Nanobody design against a DUF4160 domain-containing protein

A loop tyrosine is the only aromatic residue in this binding site, set between an acidic stretch of loop and a helical surface of hydrophobic and charged side chains. The target is a DUF4160 domain-containing protein from Gammaproteobacteria, possibly a single domain of it, and the binder is a 122-residue nanobody. All structures and outcomes here are computed predictions, and none comes from an experiment.

Target sequence: MPEILKKLLGLKFVMYYLDNDSHNRPHVHVEYGEHRASIAIDDIELLAGYLPAKKLVKAEKYIEQHKSELLNEWNKAVKGVTIKRVN

Starting nanobody: QVQLQESGGGLVQAGGSLRLSCAASGRTDSTDTTGWFRQAPGKEREFVAAVRLRSGTTYNADSVKGRFTISRDNAKNTVSLQMNSLKPEDTAVYYCAAAGRNALLESLYNYWGQGTQVTVSS

Modelled complex:
């Protein structure tokens, strides 16, 4: 089951437990309506998917501001440890 | 290091068109995204448009959708902004900027040109 870390103006920031896929980089999934994107936490790079420009910038800013917390939750998620909402 | 030089700014009547160019030199293979930002007097700098250099994916601010078109020429290391249906509120200094990653957030752009003035008279 995915965990919703944050909802912000129609954006959902989501992590999946044990998400050690082929990206092999700490990342967060961002959803906006039908749009889906994966963004690296460390350097805030769009790894896959698409968001409209205004929403992508908001997502990038949120990740920049909460980088340490998101990295901590990602490390827990890949090990199957319960993760918490990030403010 | 990457150096960016804008050209094509000037004075134009409302409803007119301008084409801005951004020439990149130096280590241009270290950049992934090139974009345009603008700053009007007394306002904060704002995103206008960007293009991902490898894929050609483009992004536009809502205020310029349908009027401005960003394009790239990888052989010449240039990015252009075609500005149509110009309005007085488009008056600003336009900056070319480049980032080493696929991102749009202004703080992630490491290289900036000196800016070119665009003035749209009514």
């Amino acid at each position: 089951m995915p965990e919703i870390l944050k909802k912000l103006l129609g954006l959902k920031f989501v992590m999946y437990y044990l998400d050690n896929d082929s990206h092999n980089r700490p990342h967060v999934h961002v959803e906006y309506g039908e749009h889906r994107a994966s963004i690296a936490i460390d350097d805030i790079e769009l790894l896959a998917g698409y968001l409209p420009a205004k929403k992508l910038v908001k997502a990038e800013k949120y990740i920049e501001q909460h980088k340490s917390e998101l990295l901590n939750e990602w490390n827990k998620a890949v090990k199957g440890v319960t993760i918490k909402r990030v403010n | 290091q990457v150096q960016l030089q804008e050209s094509g700014g000037g004075l134009v009547q409302a409803g007119g068109s301008l084409r801005l160019s951004c020439a990149a030199s130096g280590r241009t293979d270290s950049t992934d995204t090139t974009g345009w930002f603008r700053q009007a007097p007394g306002k904060e700098r704002e995103f206008v448009a960007a293009v991902r250099l490898r894929s050609g994916t483009t992004y536009n601010a809502d205020s310029v959708k349908g009027r401005f078109t960003i394009s790239r020429d990888n052989a010449k290391n240039t990015v252009s902004l075609q500005m149509n249906s110009l309005k007085p509120e488009d008056t600003a200094v336009y900056y070319c900027a480049a980032a080493g990653r696929n991102a749009l957030l202004e703080s992630l752009y490491n290289y900036w040109g000196q800016g070119t003035q665009v003035t749209v008279s009514s």

Numbering runs sequentially along each chain and follows no antibody scheme. Each variant is made from, and compared with, the parent sequence, meaning the best design up to that point. Mutations are always in the binder.

Variant 1. Leu104→Met changes a CDR3 residue that rests against the target's Ala53, Leu56 and Val57 and hydrogen-bonds to Glu60 through its backbone. Predicted binding is much weaker, and the model cannot place the nanobody with confidence. Methionine is also hydrophobic, but its longer, unbranched chain may fill this helical patch less well.

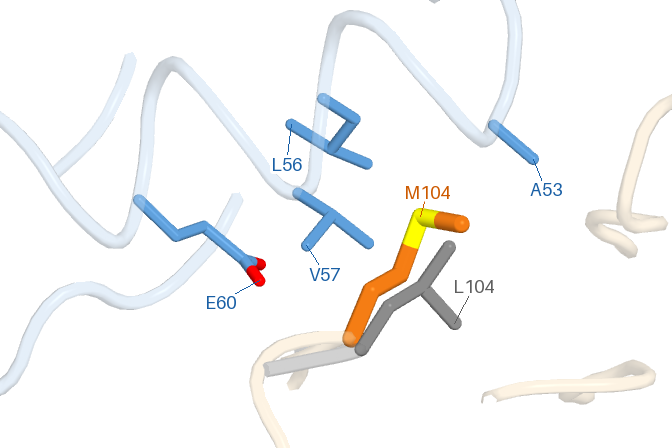
Leu104→Met beside target Ala53, Leu56, Val57 and Glu60, with the old side chain gray, the new one orange and the target's residues blue. Dashes in these pictures mark polar contacts in a single prediction; a bond that most other predictions lack is treated as absent in the text.

Variant 2. Leu105→Val shortens the next residue, which lies along the target's Glu60 and Lys61 and also offers Glu60 a backbone hydrogen bond. The predicted effect is strongly negative, with no reliable binding mode. Leucine probably covers the aliphatic stems of these charged residues in a way that valine cannot.

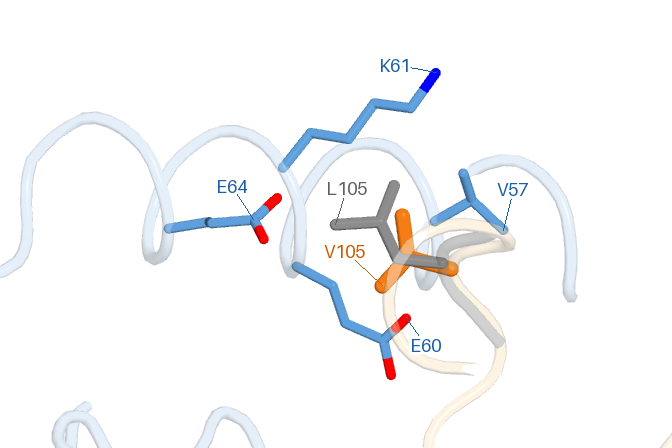
Leu105→Val with target Val57, Glu60, Lys61 and Glu64.

Variant 3. Arg101→Tyr replaces a CDR3 arginine that hydrogen-bonds to the backbone of target Asp43 and leans on Glu45. Predicted binding is far weaker, and the docking becomes uncertain. A rigid, neutral ring is plausibly a poor substitute for a flexible cation beside two acids.

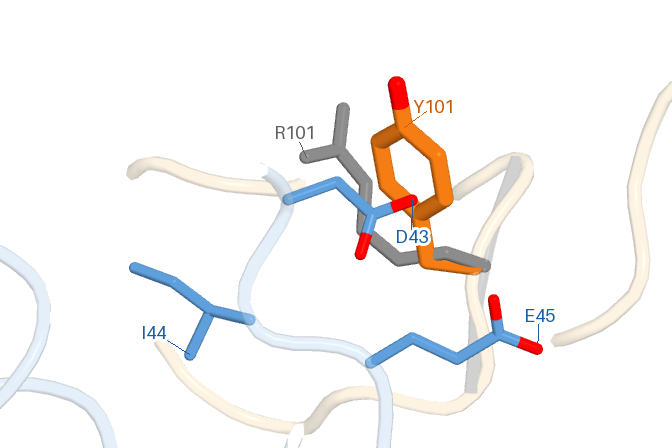
Arg101→Tyr with target Asp43, Ile44 and Glu45.

Variant 4. Tyr59→Gly and Asn102→Ser come together. Tyr59, in CDR2, contacts the target's Tyr50, Ala53 and Leu56, while Asn102, in CDR3, touches target Leu46 and hydrogen-bonds to its backbone. The predicted effect is large and negative, leaving no trustworthy complex. Both mutations trim side chains that make contact, so neither can be singled out.

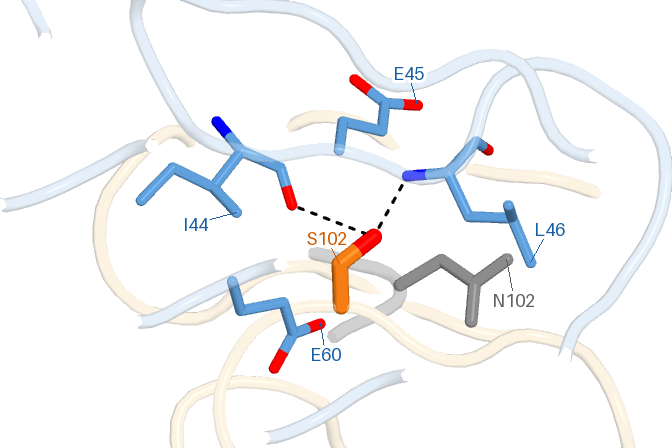
Asn102→Ser with target Ile44, Glu45, Leu46 and Glu60.

Variant 5. Arg101→Tyr, at the contact with target Asp43 and Glu45, is paired with Ala103→Val, whose alanine only grazes target Ile44 and Glu60. Predicted binding is much weaker, and no dependable arrangement emerges. The tyrosine does this alone, so the variant says little about valine.

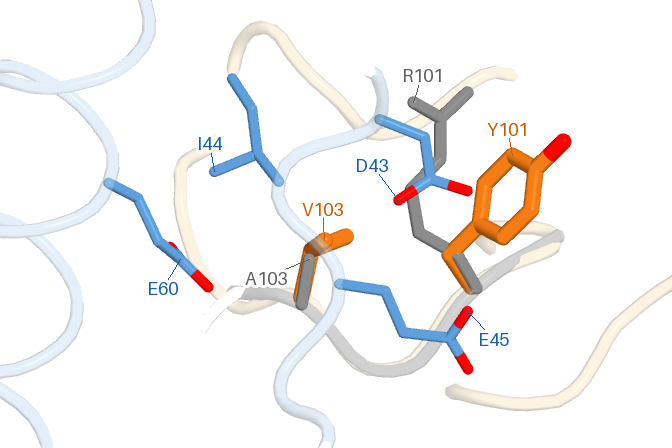
Arg101→Tyr and Ala103→Val with target Asp43, Ile44, Glu45 and Glu60.

Variant 6. Arg52→Asp reverses the charge of a CDR2 residue that has no persistent contact with the target. Predicted binding is stronger, and this becomes the parent sequence. Asp52 makes no lasting contact either, and the binder's Asn102 loses its side-chain hydrogen bond to the backbone of target Leu46. The contacts do not account for the gain.

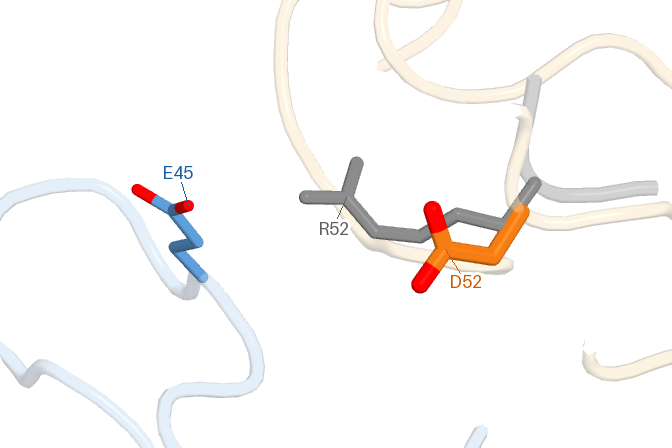
Arg52→Asp with target Glu45.

Variant 7. Leu104→Phe puts a ring where leucine meets the target's Ala53, Leu56 and Val57. The predicted effect is sharply negative, and the nanobody's position is no longer well defined. Taken with the methionine result, this suggests that the patch selects for shape as well as hydrophobicity.

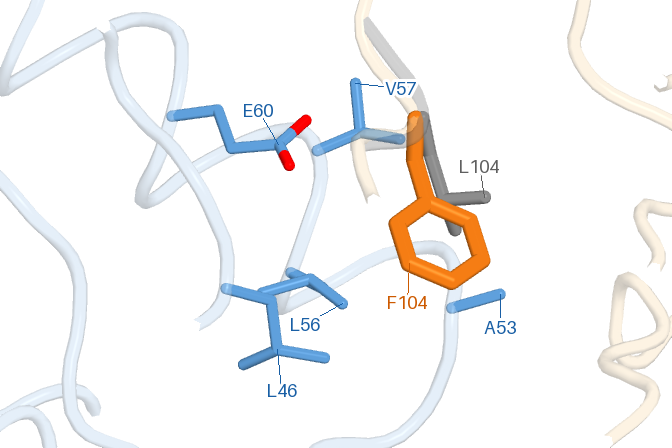
Leu104→Phe with target Leu46, Ala53, Leu56, Val57 and Glu60.

Variant 8. Arg101→Lys and Ala103→Arg alter CDR3 where the arginine engages target Asp43 and Glu45 and the alanine brushes Ile44 and Glu60. Predicted binding is far weaker. Lys101 keeps only the Glu45 contact, and Arg103 merely skims Asp43, Ile44 and Glu60. The binder's Leu105 loses a contact it has with target Glu64 in the parent, while framework Phe47 meets target Ala53. The nanobody may have shifted, but this variant cannot tell which mutation is responsible.

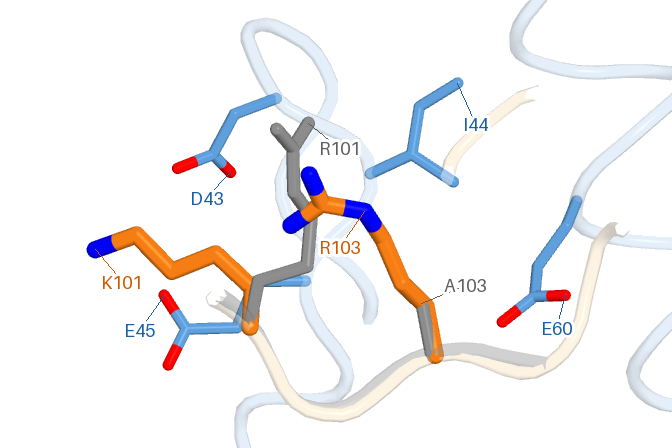
Arg101→Lys and Ala103→Arg with target Asp43, Ile44, Glu45 and Glu60.

Variant 9. Leu105→Val and Ser107→Asp both face the target helix, where the leucine spans Glu60, Lys61 and Glu64 and the serine hydrogen-bonds to Glu64. The predicted effect is heavily negative, with no convincing placement. Aspartate could repel Glu64, but valine alone has the same outcome in the starting design.

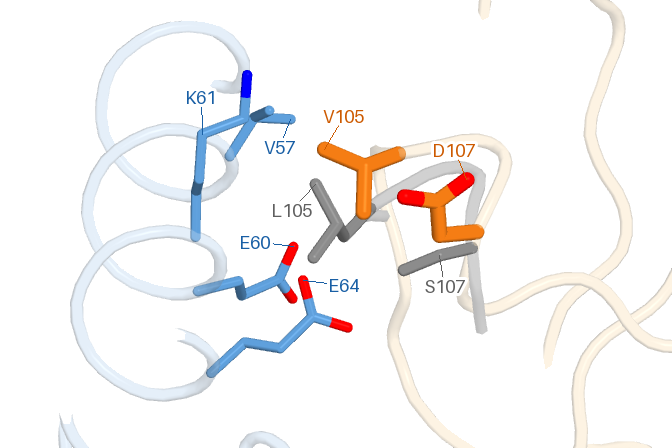
Leu105→Val and Ser107→Asp with target Val57, Glu60, Lys61 and Glu64.

Variant 10. Thr57→Arg lengthens a CDR2 side chain that touches target Tyr50. Predicted binding is essentially unchanged, so the parent sequence stays. Arginine keeps the Tyr50 contact and adds nothing, suggesting that this position has room for either size.

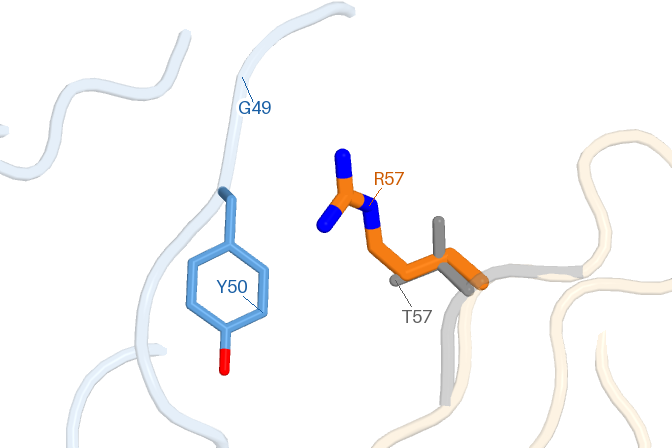
Thr57→Arg with target Gly49 and Tyr50.

Variant 11. Leu105→Lys brings a positive charge to the residue lying across target Glu60, Lys61 and Glu64. Predicted binding is much weaker, and the model settles on no clear complex. Although the glutamates might seem to invite a lysine, Lys61 is close too, and leucine's nonpolar packing probably matters more than charge pairing.

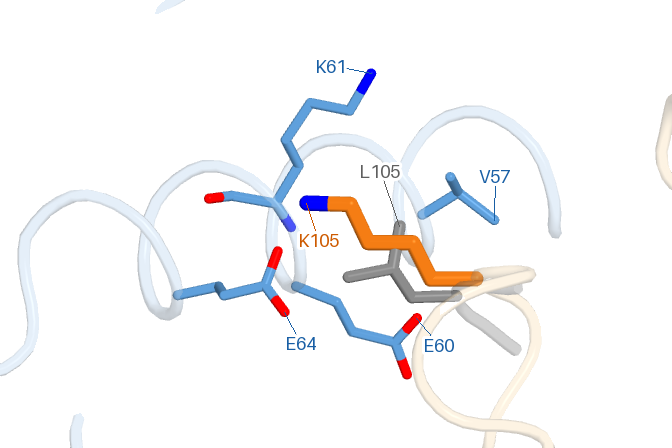
Leu105→Lys with target Val57, Glu60, Lys61 and Glu64.

Variant 12. Tyr59→Leu exchanges the ring that contacts target Tyr50, Ala53 and Leu56 for an aliphatic group. The predicted effect is strongly negative, and confidence in the docking is lost. Leucine likely lacks the reach and flat face needed to cover both the loop tyrosine and the helix.

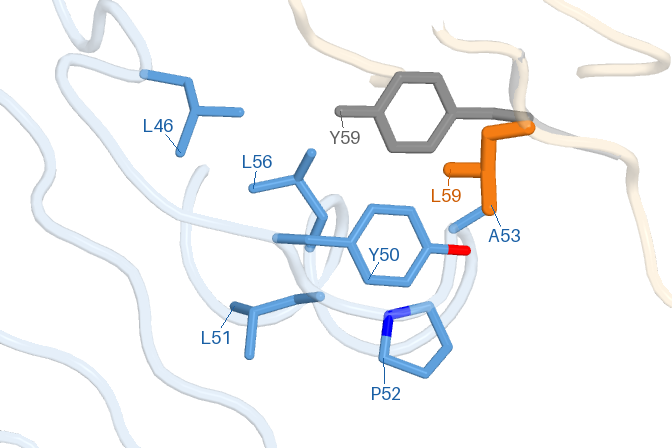
Tyr59→Leu with target Leu46, Tyr50, Leu51, Ala53 and Leu56.

Variant 13. Leu104→Asn and Leu105→Phe replace both leucines on the target helix, the first against Ala53, Leu56 and Val57 and the second against Glu60, Lys61 and Glu64. Predicted binding is far weaker, without a credible binding mode. A polar amide on the hydrophobic patch or a bulky ring next door could each be the cause.

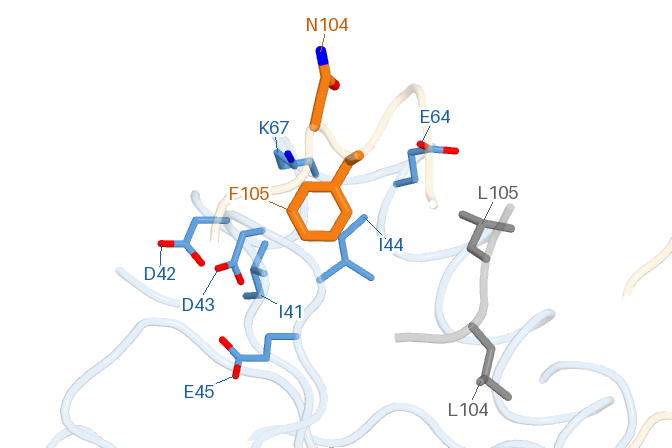
Leu104→Asn and Leu105→Phe with target residues including Asp43, Ile44, Glu45 and Glu64.

Variant 14. Arg101→Lys is made alone, at the residue that touches target Asp43 and Glu45 and hydrogen-bonds to the Asp43 backbone. The predicted effect is neutral, and the parent sequence is retained. Lysine touches both acids and trades the hydrogen bond for a salt bridge with Asp43. Either cation appears to serve, which points to Ala103→Arg as the likely problem in variant 8.

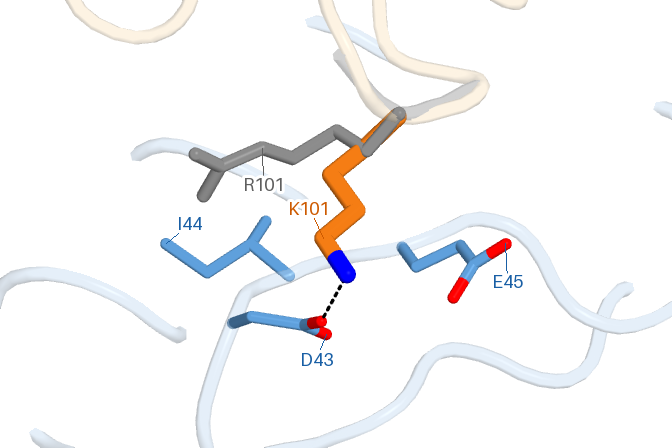
Arg101→Lys with target Asp43, Ile44 and Glu45.

Variant 15. Tyr59→Arg places a long, charged side chain where the ring meets target Tyr50, Ala53 and Leu56. Predicted binding is much weaker. Arginine holds on to Tyr50 alone. Elsewhere in the binder, Thr57 leaves target Tyr50, Asn102 stops packing against Leu46, and Phe47 picks up Ala53. As with leucine, the likely loss is a ring that bridges loop and helix.

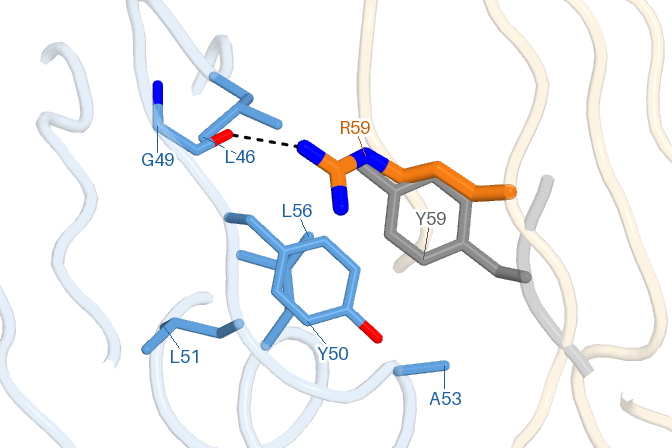
Tyr59→Arg with target Leu46, Tyr50, Ala53 and Leu56.

Variant 16. Asp32→Lys is combined with Arg101→Lys. Asp32, in CDR1, sits near the like charge of target Glu45, and Arg101 contacts Asp43 and Glu45. The predicted effect is positive, and both mutations pass into the parent sequence. Lys32 forms a salt bridge with Glu45, Lys101 lies against both acids, and the binder's Asn102 gains a backbone hydrogen bond to Glu45. Since Arg101→Lys is neutral alone, the gain probably comes from turning repulsion into attraction at position 32.

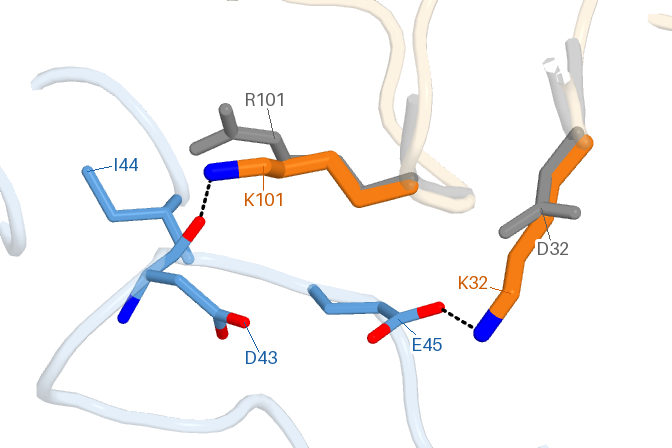
Asp32→Lys and Arg101→Lys with target Asp43, Ile44 and Glu45.

Variant 17. Leu104→Ile moves the branch point of the side chain that sits on target Ala53, Leu56 and Val57. Predicted binding is weaker, though the drop is smaller than with methionine or phenylalanine. Isoleucine keeps the same partners and the backbone hydrogen bond to Glu60, so the contacts alone offer no explanation. Branching nearer the backbone may make the fit less snug.

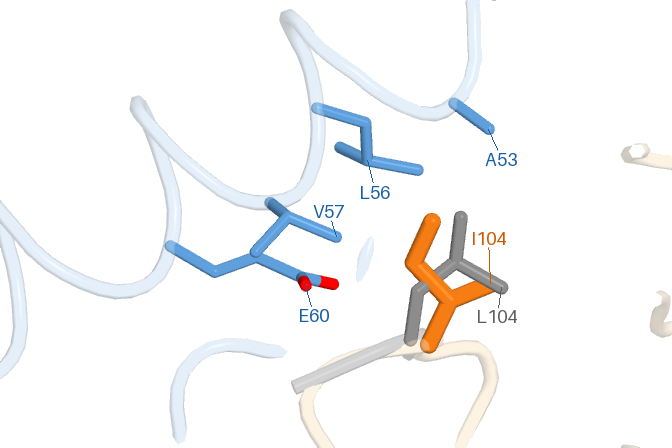
Leu104→Ile with target Ala53, Leu56, Val57 and Glu60.

Variant 18. Ser55→Leu in CDR2 and Ala99→Ser in CDR3 change residues that make no sustained contact with the target. Predicted binding stays about level, and neither mutation is kept. The new side chains do not engage the target either, which probably explains the lack of effect.

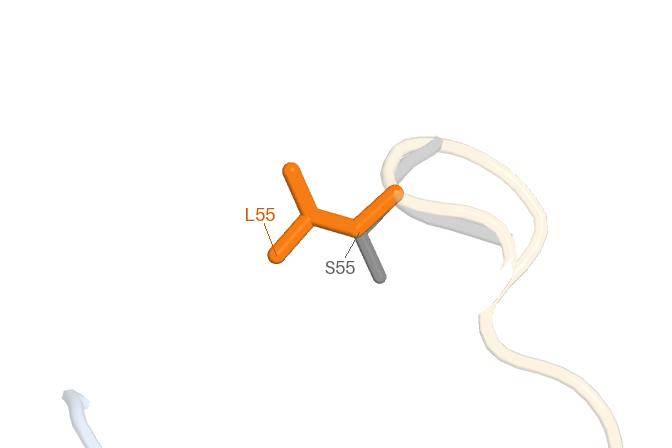
Ser55→Leu, with no target residue near enough to be drawn.

Variant 19. Asp52→Phe and Thr57→Arg both lie in CDR2, where the aspartate has no stable contact and the threonine touches target Tyr50. Predicted binding is stronger, and both mutations are carried forward. Phe52 settles against target Leu46, while the binder's Asn102 gives up its packing there. Arg57 keeps Tyr50 and adds a hydrogen bond to the backbone of target Gly49. Arginine alone is neutral in an earlier parent, so the new hydrophobic contact is a plausible cause, but phenylalanine is never tested alone and the two may cooperate.

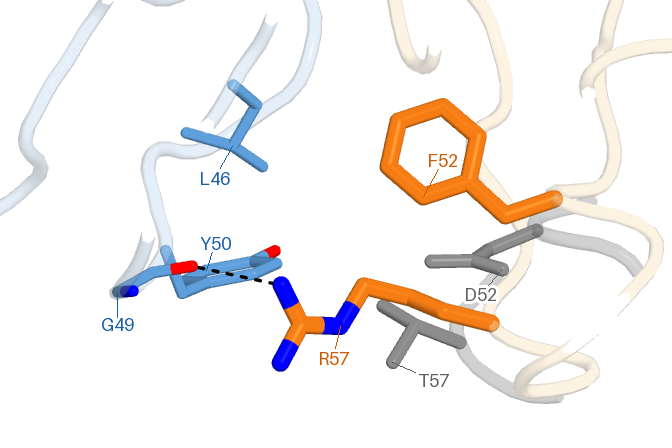
Asp52→Phe and Thr57→Arg with target Leu46, Gly49 and Tyr50.

Variant 19 is the best design overall. It differs from the start by Asp32→Lys, Arg52→Phe (by way of aspartate), Thr57→Arg and Arg101→Lys. Its predicted binding is much stronger than that of the starting nanobody, and its interface is modelled with confidence.

Final nanobody: QVQLQESGGGLVQAGGSLRLSCAASGRTDSTKTTGWFRQAPGKEREFVAAVFLRSGRTYNADSVKGRFTISRDNAKNTVSLQMNSLKPEDTAVYYCAAAGKNALLESLYNYWGQGTQVTVSS

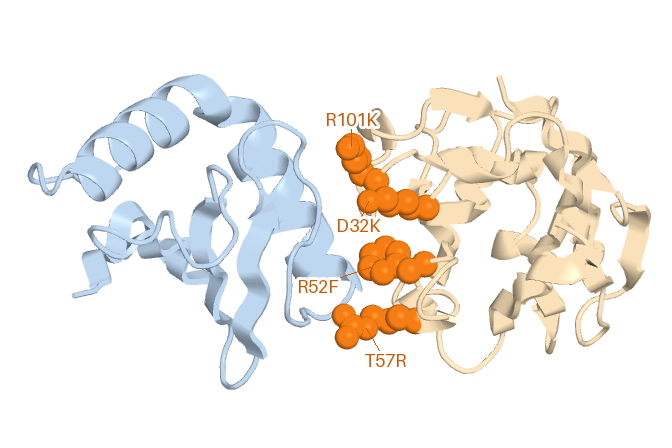
The whole final complex, with the target pale blue, the binder pale orange and the side chains that differ from the start as orange spheres.

Against the target helix, the predictions favor leucine at binder positions 104 and 105, the first on Ala53, Leu56 and Val57 and the second across Glu60, Lys61 and Glu64, with both backbones hydrogen-bonded to Glu60. They also favor tyrosine at 59, linking the target's Tyr50 to that helix. The binder's Asn102, Ser107 and Leu108 complete the interface at target Glu45 and Leu46, Glu64 and Ile44 respectively, although none is varied alone.

Along the target's loop, the predictions favor positive charge facing Asp43 and Glu45, with lysine at binder position 32 and lysine or arginine at 101. They also favor Phe52 and Arg57 as a pair over the target's Leu46, Gly49 and Tyr50. They argue against an acid at 32, tyrosine at 101, probably arginine at 103, and replacing Tyr59, Leu104 or Leu105, even with another hydrophobic residue.